Replacements in a minibinder against an RNA 2',3'-cyclic phosphodiesterase

The target, an RNA 2',3'-cyclic phosphodiesterase from Neisseriaceae: MSAAPAYRLFFAAWPDDACRHWLDQQVERLHDACRGRQVPPRQLHLTLAFVGEVDPARLSDVYAVGERVAAGAEACQLRLSRLAVWPNGIGCALPARVPGRLARLARALNGALADAGLPHEARAFKPHLTLLRKAQADEAGVPHPDAPALFAVDHLSLVVSRLTRSGPIYQELRRWPLPAPAPTPPA

The starting binder, 65 residues long: MKSFQEFYEELEDIIVENWDELKKRLKKSGFPGDPDEFIQKMFSKMMQKFFEKNYGKEKKKKKKK

Structure prediction before any mutation:
């Protein structure tokens, strides 16, 4: 009997219906200009921390990371205002600015993964929502959205990815709510 | 520089693009198992070796500290 295969894991947040609809419009717009493989609407997400290949025996340790980090984090919003196609063929939606709460959440996830001796990303957090893969930039440039959208980061999701001949498929294993920010005292 | 996630996703795309050709080659060679399962395991093993190489270096740095 062969050992069970490793889990391919990442932490993410998912768009609400309004944001998903807006993102899917940007997928179509960007694809018309730059081609590539479109990400289906149900797969659109914001990766918060890439974990990688994890032995199934370590899954409970990944759950513990998610639970601990989520309990100490605060919900925030990400304003998506730009589209880009990167040299590696990733077409994506981008914020003009990274909220401090979001950067801290990503850092906390990677720090907790490292402390647990789990795989984790060492590079700086670069928030983006992948819309296309294998895209080519048009010489005419990348279209811009008519208006920005808000992506609510109010939960943390642990996701497993399985590669198929048609691309990756995703399954959420666990979801944690993020606490609302403390109210600002009255002036 | 590319992150681990970027390397991972690029390899995914390469394997997906070549999935049917890999499957054809496995069938032609007389491979007795399930070609789709083999391709998934091959990908997982390649990525495990990649992470072990980079993760092992990071573990060694942490041990020294």
């Amino acid at each position: 009997m062969s050992a069970a295969p490793a889990y391919r894991l990442f932490f993410a947040a998912w768009p609400d219906d309004a944001c998903r609809h807006w993102l899917d419009q940007q997928v179509e717009r960007l694809h018309d200009a730059c081609r590539g493989r479109q990400v289906p609407p149900r797969q659109l997400h914001l990766t918060l921390a890439f974990v990688g290949e994890v032995d199934p025996a370590r899954l409970s340790d990944v759950y513990a990371v998610g639970e601990r980090v989520a309990a100490g984090a605060e919900a925030c919003q990400l304003r998506l205002s730009r589209l880009a196609v990167w040299p590696n063929g990733i077409g994506c939606a981008l914020p003009a600015r990274v909220p401090g709460r979001l950067a801290r959440l990503a850092r906390a996830l990677n720090g907790a993964l490292a402390d647990a001796g789990l795989p984790h990303e060492a590079r700086a957090f670069k928030p983006h929502l992948t819309l296309l893969r294998k895209a080519q930039a048009d010489e005419a440039g990348v279209p811009h959205p008519d208006a920005p959208a808000l992506f609510a980061v109010d939960h943390l999701s642990l996701v497993v990815s399985r590669l198929t001949r048609s691309g990756p498929i995703y399954q959420e294993l666990r979801r944690w709510p993020l606490p609302a920010p403390a109210p600002t005292p009255p002036a | 520089m590319k992150s681990f996630q970027e390397f991972y996703e690029e390899l995914e795309d390469i394997i997906v693009e070549n999935w049917d050709e890999l499957k054809k080659r496995l069938k032609k060679s007389g491979f007795p198992g399930d070609p789709d399962e083999f391709i998934q395991k091959m990908f997982s093993k390649m990525m495990q070796k990649f992470f072990e190489k980079n993760y092992g270096k990071e573990k060694k740095k942490k041990k020294k500290k």

The binder lays two helices across a site made of strands and loops. The target offers nonpolar surface at Phe50, Leu163 and Pro168, among many basic residues, including Arg8, Arg37, Arg123, Arg133, Lys134, Arg162 and Arg165. The binder's first helix runs from the target's Phe50 toward its Arg165, and the second lies against its Arg8, Glu53 and Leu163. All structures here are models, and the effects on binding are estimates that no experiment has tested.

Trial 1 combines Q5K, E12F and D13W, and is predicted to impair binding severely. In the starting binder's first helix, Gln5 rests on the target's Phe50, Glu12 pairs with its Arg133, and Asp13 with its Arg37 and Arg133. The variant cannot be placed reliably, so its contacts are unknown. Losing two acids beside a basic patch while adding a lysine is a plausible cause.

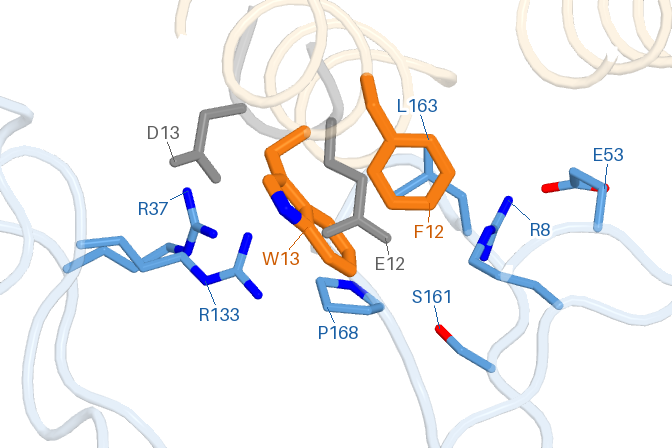
D13W and E12F, laid onto the earlier design's pose near the target's Arg37, Arg133 and Leu163, with old side chains gray, new ones orange and target residues blue. These views use one predicted model apiece and draw its polar contacts as dashes; the text goes by what most predictions agree on, which may be fewer bonds.

Trial 2, with E12Y, I15V and K41Y, is expected to hurt badly. It removes the acid at 12, shortens a side chain touching the target's Leu163, and adds a ring where the binder only grazes the target. Again the model finds no dependable arrangement, and the three effects cannot be separated.

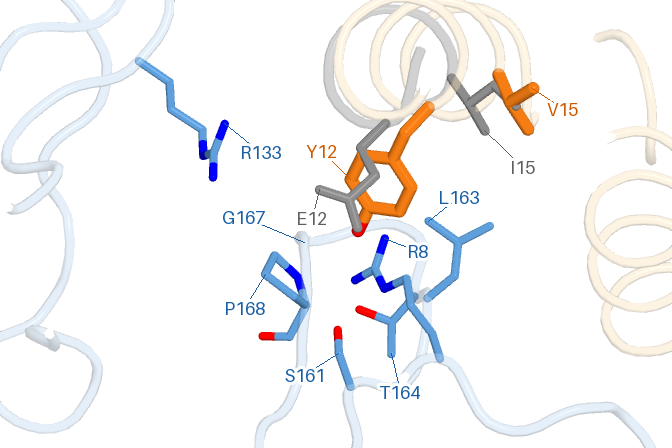
E12Y and I15V near the target's Arg133, Leu163 and Pro168.

Trial 3 makes M1W, V16Y and D20Y, and the predicted loss of binding is large. The binder's Met1 had a backbone hydrogen bond to the target's Arg123, Val16 fitted against its Leu163 and Gly167, and Asp20 paired with its Arg165. With no trustworthy placement to inspect, crowding and the lost charge are only guesses.

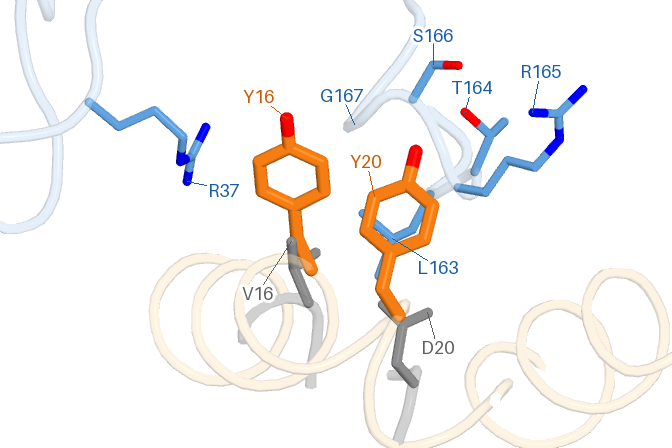
V16Y and D20Y beside the target's Leu163, Arg165 and Gly167.

Trial 4 pairs F4Y with F43M and leaves predicted binding essentially unchanged. Tyr4, at the start of the first helix, keeps the backbone hydrogen bond to the target's Glu121 and settles against its Phe50 and Gly52. Met43, in the second helix, touches the target's Arg8 and Leu163 as phenylalanine did. The extra contacts bring no clear advantage, and the starting design stays.

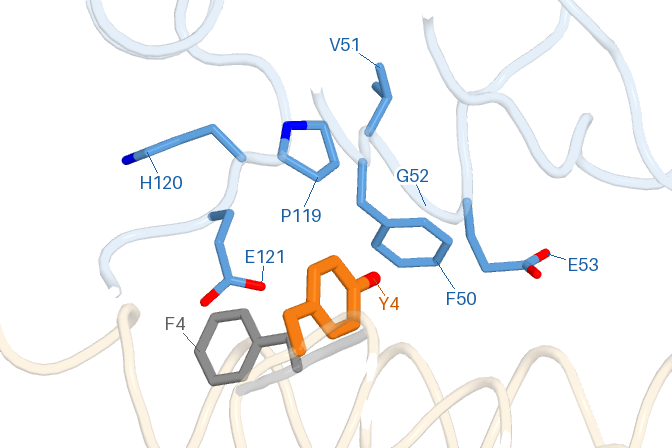
F4Y beside the target's Phe50, Gly52 and Glu121.

Trial 5 tries F4Y, Q40N and F43M, and is predicted to improve binding greatly. In the second helix, Gln40 hydrogen-bonded to the target's Arg162 and the backbone of its Leu163. Asn40 keeps the latter bond, lies against both residues and adds hydrogen bonds to the target's Arg8. Elsewhere, the binder's Glu6 gains a salt bridge to the target's Arg123. Only Q40N distinguishes this variant from trial 4, so it earns the credit, at least alongside the other two; the shorter amide probably fits this spot better. All three are carried forward in the best design so far.

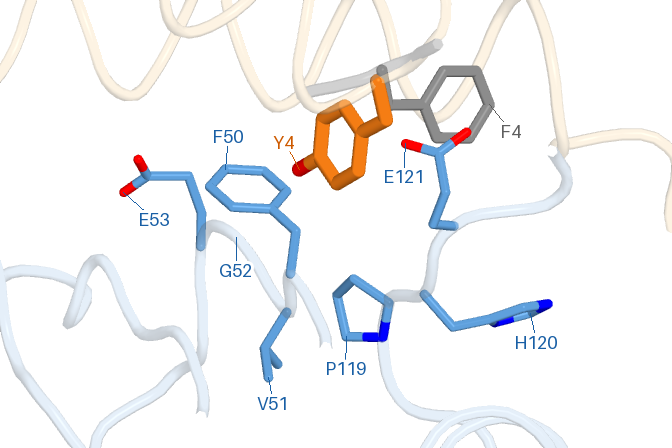
F4Y among the target's Phe50, Val51, Gly52 and Glu121.

In trial 6, Y8A, D13Y and E17W are expected to hurt considerably. The binder's Tyr8 lay against the target's Arg8 and Phe50 and hydrogen-bonded to its Ser161; alanine retains only the Phe50 contact. The rings at 13 and 17 give up salt bridges to the target's Arg37, Arg133 and Lys134, and merely touch that lysine. Lost packing and lost charge probably both matter.

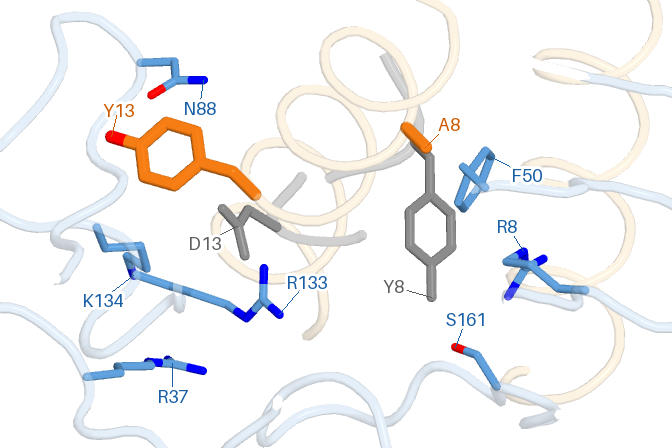
D13Y and Y8A with the target's Arg8, Arg37, Phe50, Arg133 and Ser161.

Trial 7 introduces S3R and V16D, which are predicted to impair binding sharply. In the binder's opening loop, Arg3 reaches more of the target than serine did, but brings positive charge close to the target's Arg123. Asp16 trades nonpolar contact with the target's Leu163 for a salt bridge to its Lys134. The binder's Glu6 and Asp13 each lose a salt bridge too, so the new contacts seem a poor exchange.

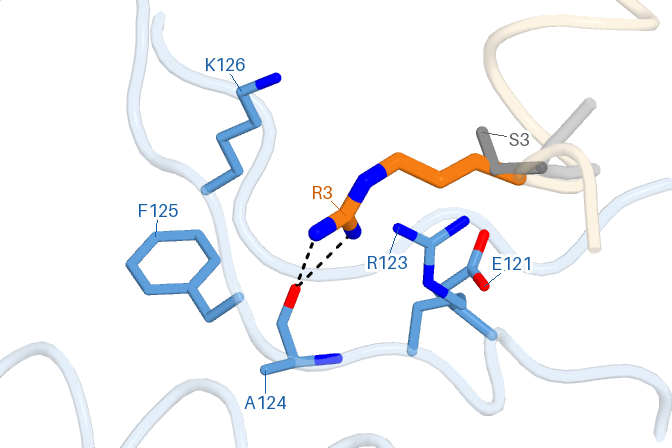
S3R near the target's Glu121, Arg123 and Lys126.

Trial 8, E17D with E37W, is expected to hurt. Asp17 keeps the salt bridge to the target's Lys134 and adds one to its Arg37. In the second helix, Glu37 only brushed the target's Arg162, and tryptophan only brushes its Pro5, while the binder's Asn40 slips off Arg162. The tryptophan is the likelier culprit, though it is not tested alone.

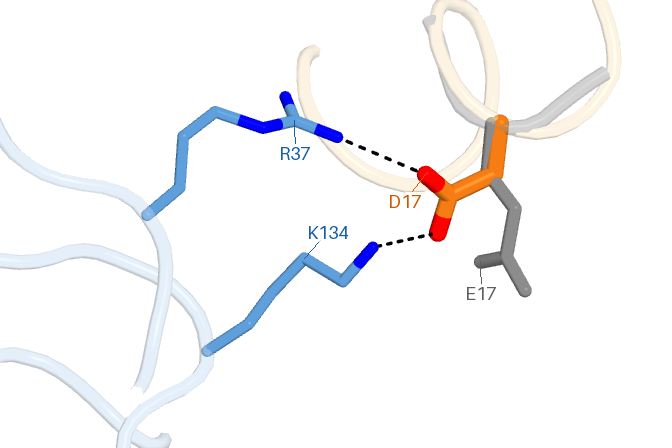
E17D with the target's Arg37 and Lys134.

For trial 9, M1D, S3E and Y4W, the prediction is much weaker binding. Asp1 finds no lasting partner, and Glu3 touches the target's Arg123 without forming a salt bridge. Trp4 still covers the target's Phe50 and Gly52, but the binder's backbone at 4 and 5 lets go of the target's Glu121, and its Glu6 loses the target's Arg123. The start of the helix appears to be displaced.

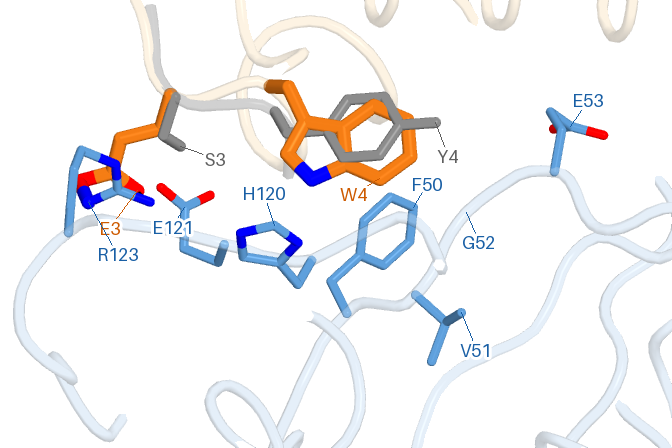
Y4W and S3E near the target's Phe50, Gly52, Glu121 and Arg123.

Trial 10 brings together E12R, W19F and M43F, and is predicted to impair binding. Arg12 still lies against the target's Leu163 and Pro168, but faces its Arg133 with like charge where there was a salt bridge. Phe19 keeps tryptophan's contacts along the target's Leu163 to Arg165, and Phe43 keeps methionine's. Repulsion is a tempting explanation, but subtler changes in fit could be responsible.

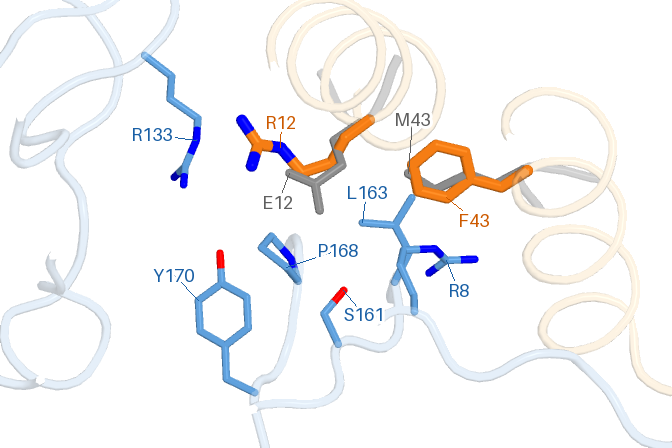
E12R and M43F around the target's Arg8, Arg133, Leu163 and Pro168.

Trial 11 makes E37D and F51Y, and is expected to help. Both lie in the second helix. Asp37 forms a salt bridge with the target's Arg162, which glutamate hardly reached. Tyr51 stays on the target's Pro119 and adds a hydrogen bond to the backbone of its His120, presumably through the new hydroxyl. Either or both may account for the gain, and the pair joins the best design so far.

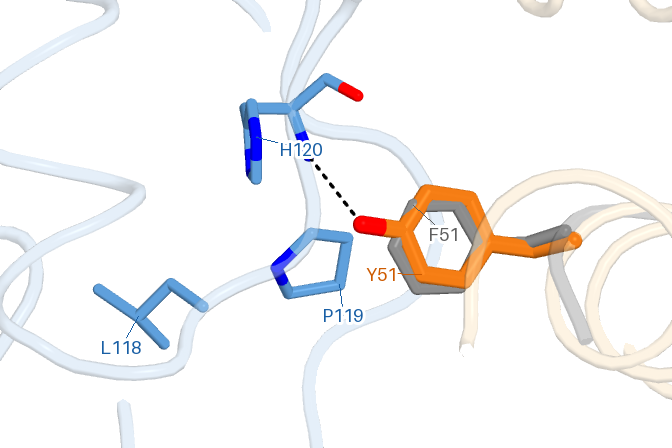
F51Y beside the target's Leu118, Pro119 and His120.

With E17D and R25E, trial 12 makes no appreciable difference to predicted binding. The shorter acid at 17 keeps its salt bridge to the target's Lys134, and the binder's position 25 has no persistent contact with either charge. Neither replacement is kept.

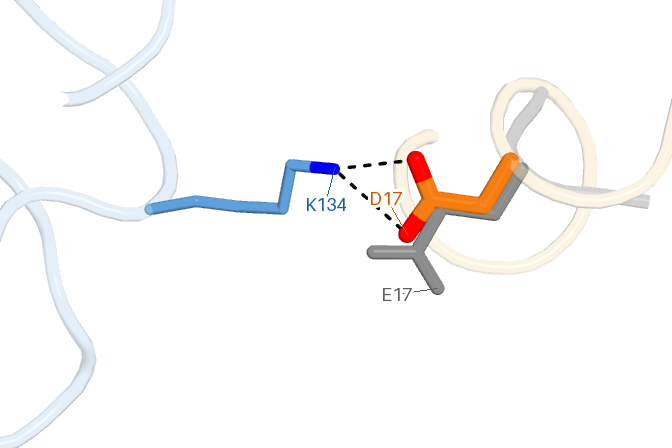
E17D next to the target's Lys134.

Trial 13 combines E12R and E17D, and is expected neither to help nor to hurt. Arg12 again sits near the target's Arg133 while covering its Leu163 and Pro168, and the binder's Asp13 loses its bridge to Arg133. Asp17 pairs with the target's Arg37 as well as Lys134, which may compensate. The acid at 12 thus looks dispensable in this setting, which cautions against blaming it alone for earlier losses. The best design so far stands.

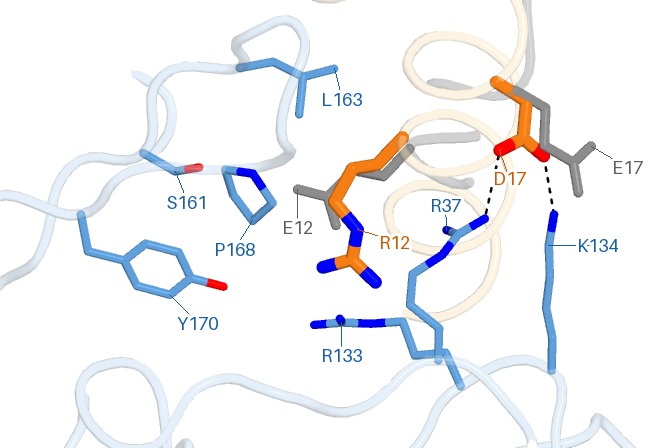
E12R and E17D with the target's Arg37, Arg133, Lys134 and Leu163.

In trial 14, E17Q and D20W are predicted to impair binding substantially. Gln17 reduces the salt bridge with the target's Lys134 to a hydrogen bond, and Trp20 loses the target's Arg165 without finding another partner. This end of the first helix seems to rely on negative charge, though either replacement could dominate.

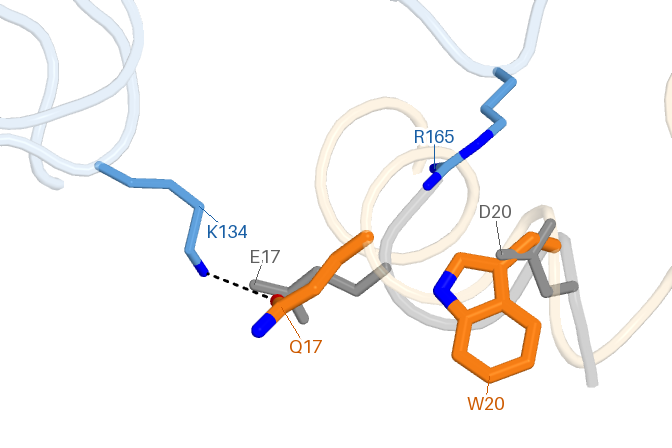
E17Q and D20W near the target's Lys134 and Arg165.

Trial 15, S3A with E6K, is expected to hurt. Ala3 touches the target's Arg123 just as serine did, whereas Lys6 forfeits the salt bridge to that arginine and only skims the target's Asn88. The charge reversal is the more plausible cause.

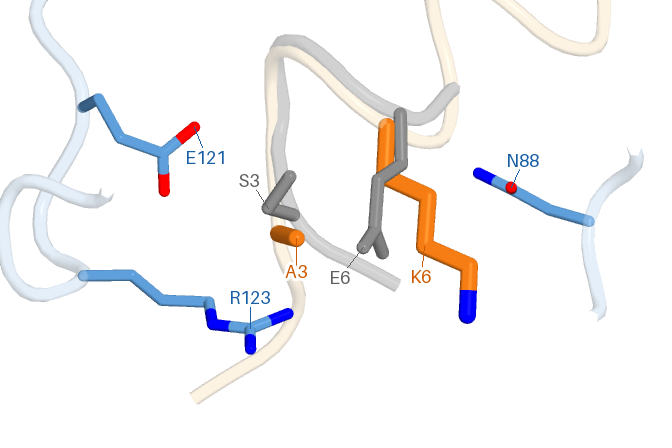
S3A and E6K near the target's Asn88, Glu121 and Arg123.

Trial 16 makes E6Q, W19L and N40E, for a large predicted drop in binding. Gln6 loses the bridge to the target's Arg123, and Leu19 keeps the target's Arg165 but not its Leu163 or Thr164. Glu40 gains a salt bridge to the target's Arg8 at the expense of asparagine's wider network. The binder's Glu12 and Val16 also leave the target's Leu163, suggesting that one new ion pair cannot make up for uncovering that leucine.

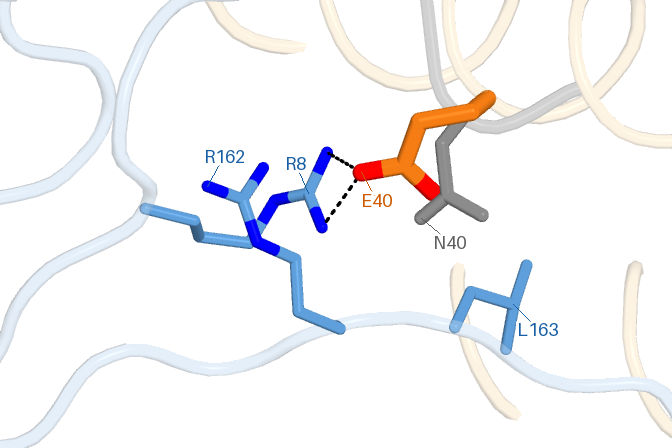
N40E with the target's Arg8, Arg162 and Leu163.

The best design overall comes from trial 11 and carries F4Y, E37D, Q40N, F43M and F51Y. Its interface is modeled with confidence, and it is predicted to bind far better than the starting design.

Its sequence: MKSYQEFYEELEDIIVENWDELKKRLKKSGFPGDPDDFINKMMSKMMQKFYEKNYGKEKKKKKKK

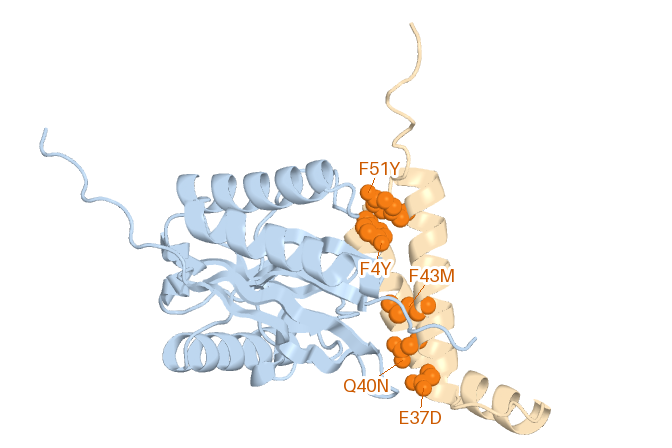
The final complex, with the target pale blue, the binder pale orange and side chains that differ from the start as orange spheres.

The predictions favor a binder that covers the target's Leu163, here with Ile15, Val16, Trp19 and Met43, and its Phe50, here with Tyr4 and Tyr8. The clearest single preference is for asparagine at binder position 40, linking the target's Arg8 to the backbone of its Leu163. Around that core they favor acids at binder positions 6, 13, 17 and 20, facing the target's arginines and Lys134, and Asp37 together with Tyr51 in the second helix. Position 17 accepts either acid, and position 12 can tolerate arginine, at least alongside Asp17. Although the evidence comes from combined replacements, the models argue against swapping interface acids for bulky rings, adding positive charge near the target's Arg123, and giving up contact with its Leu163 to gain a salt bridge.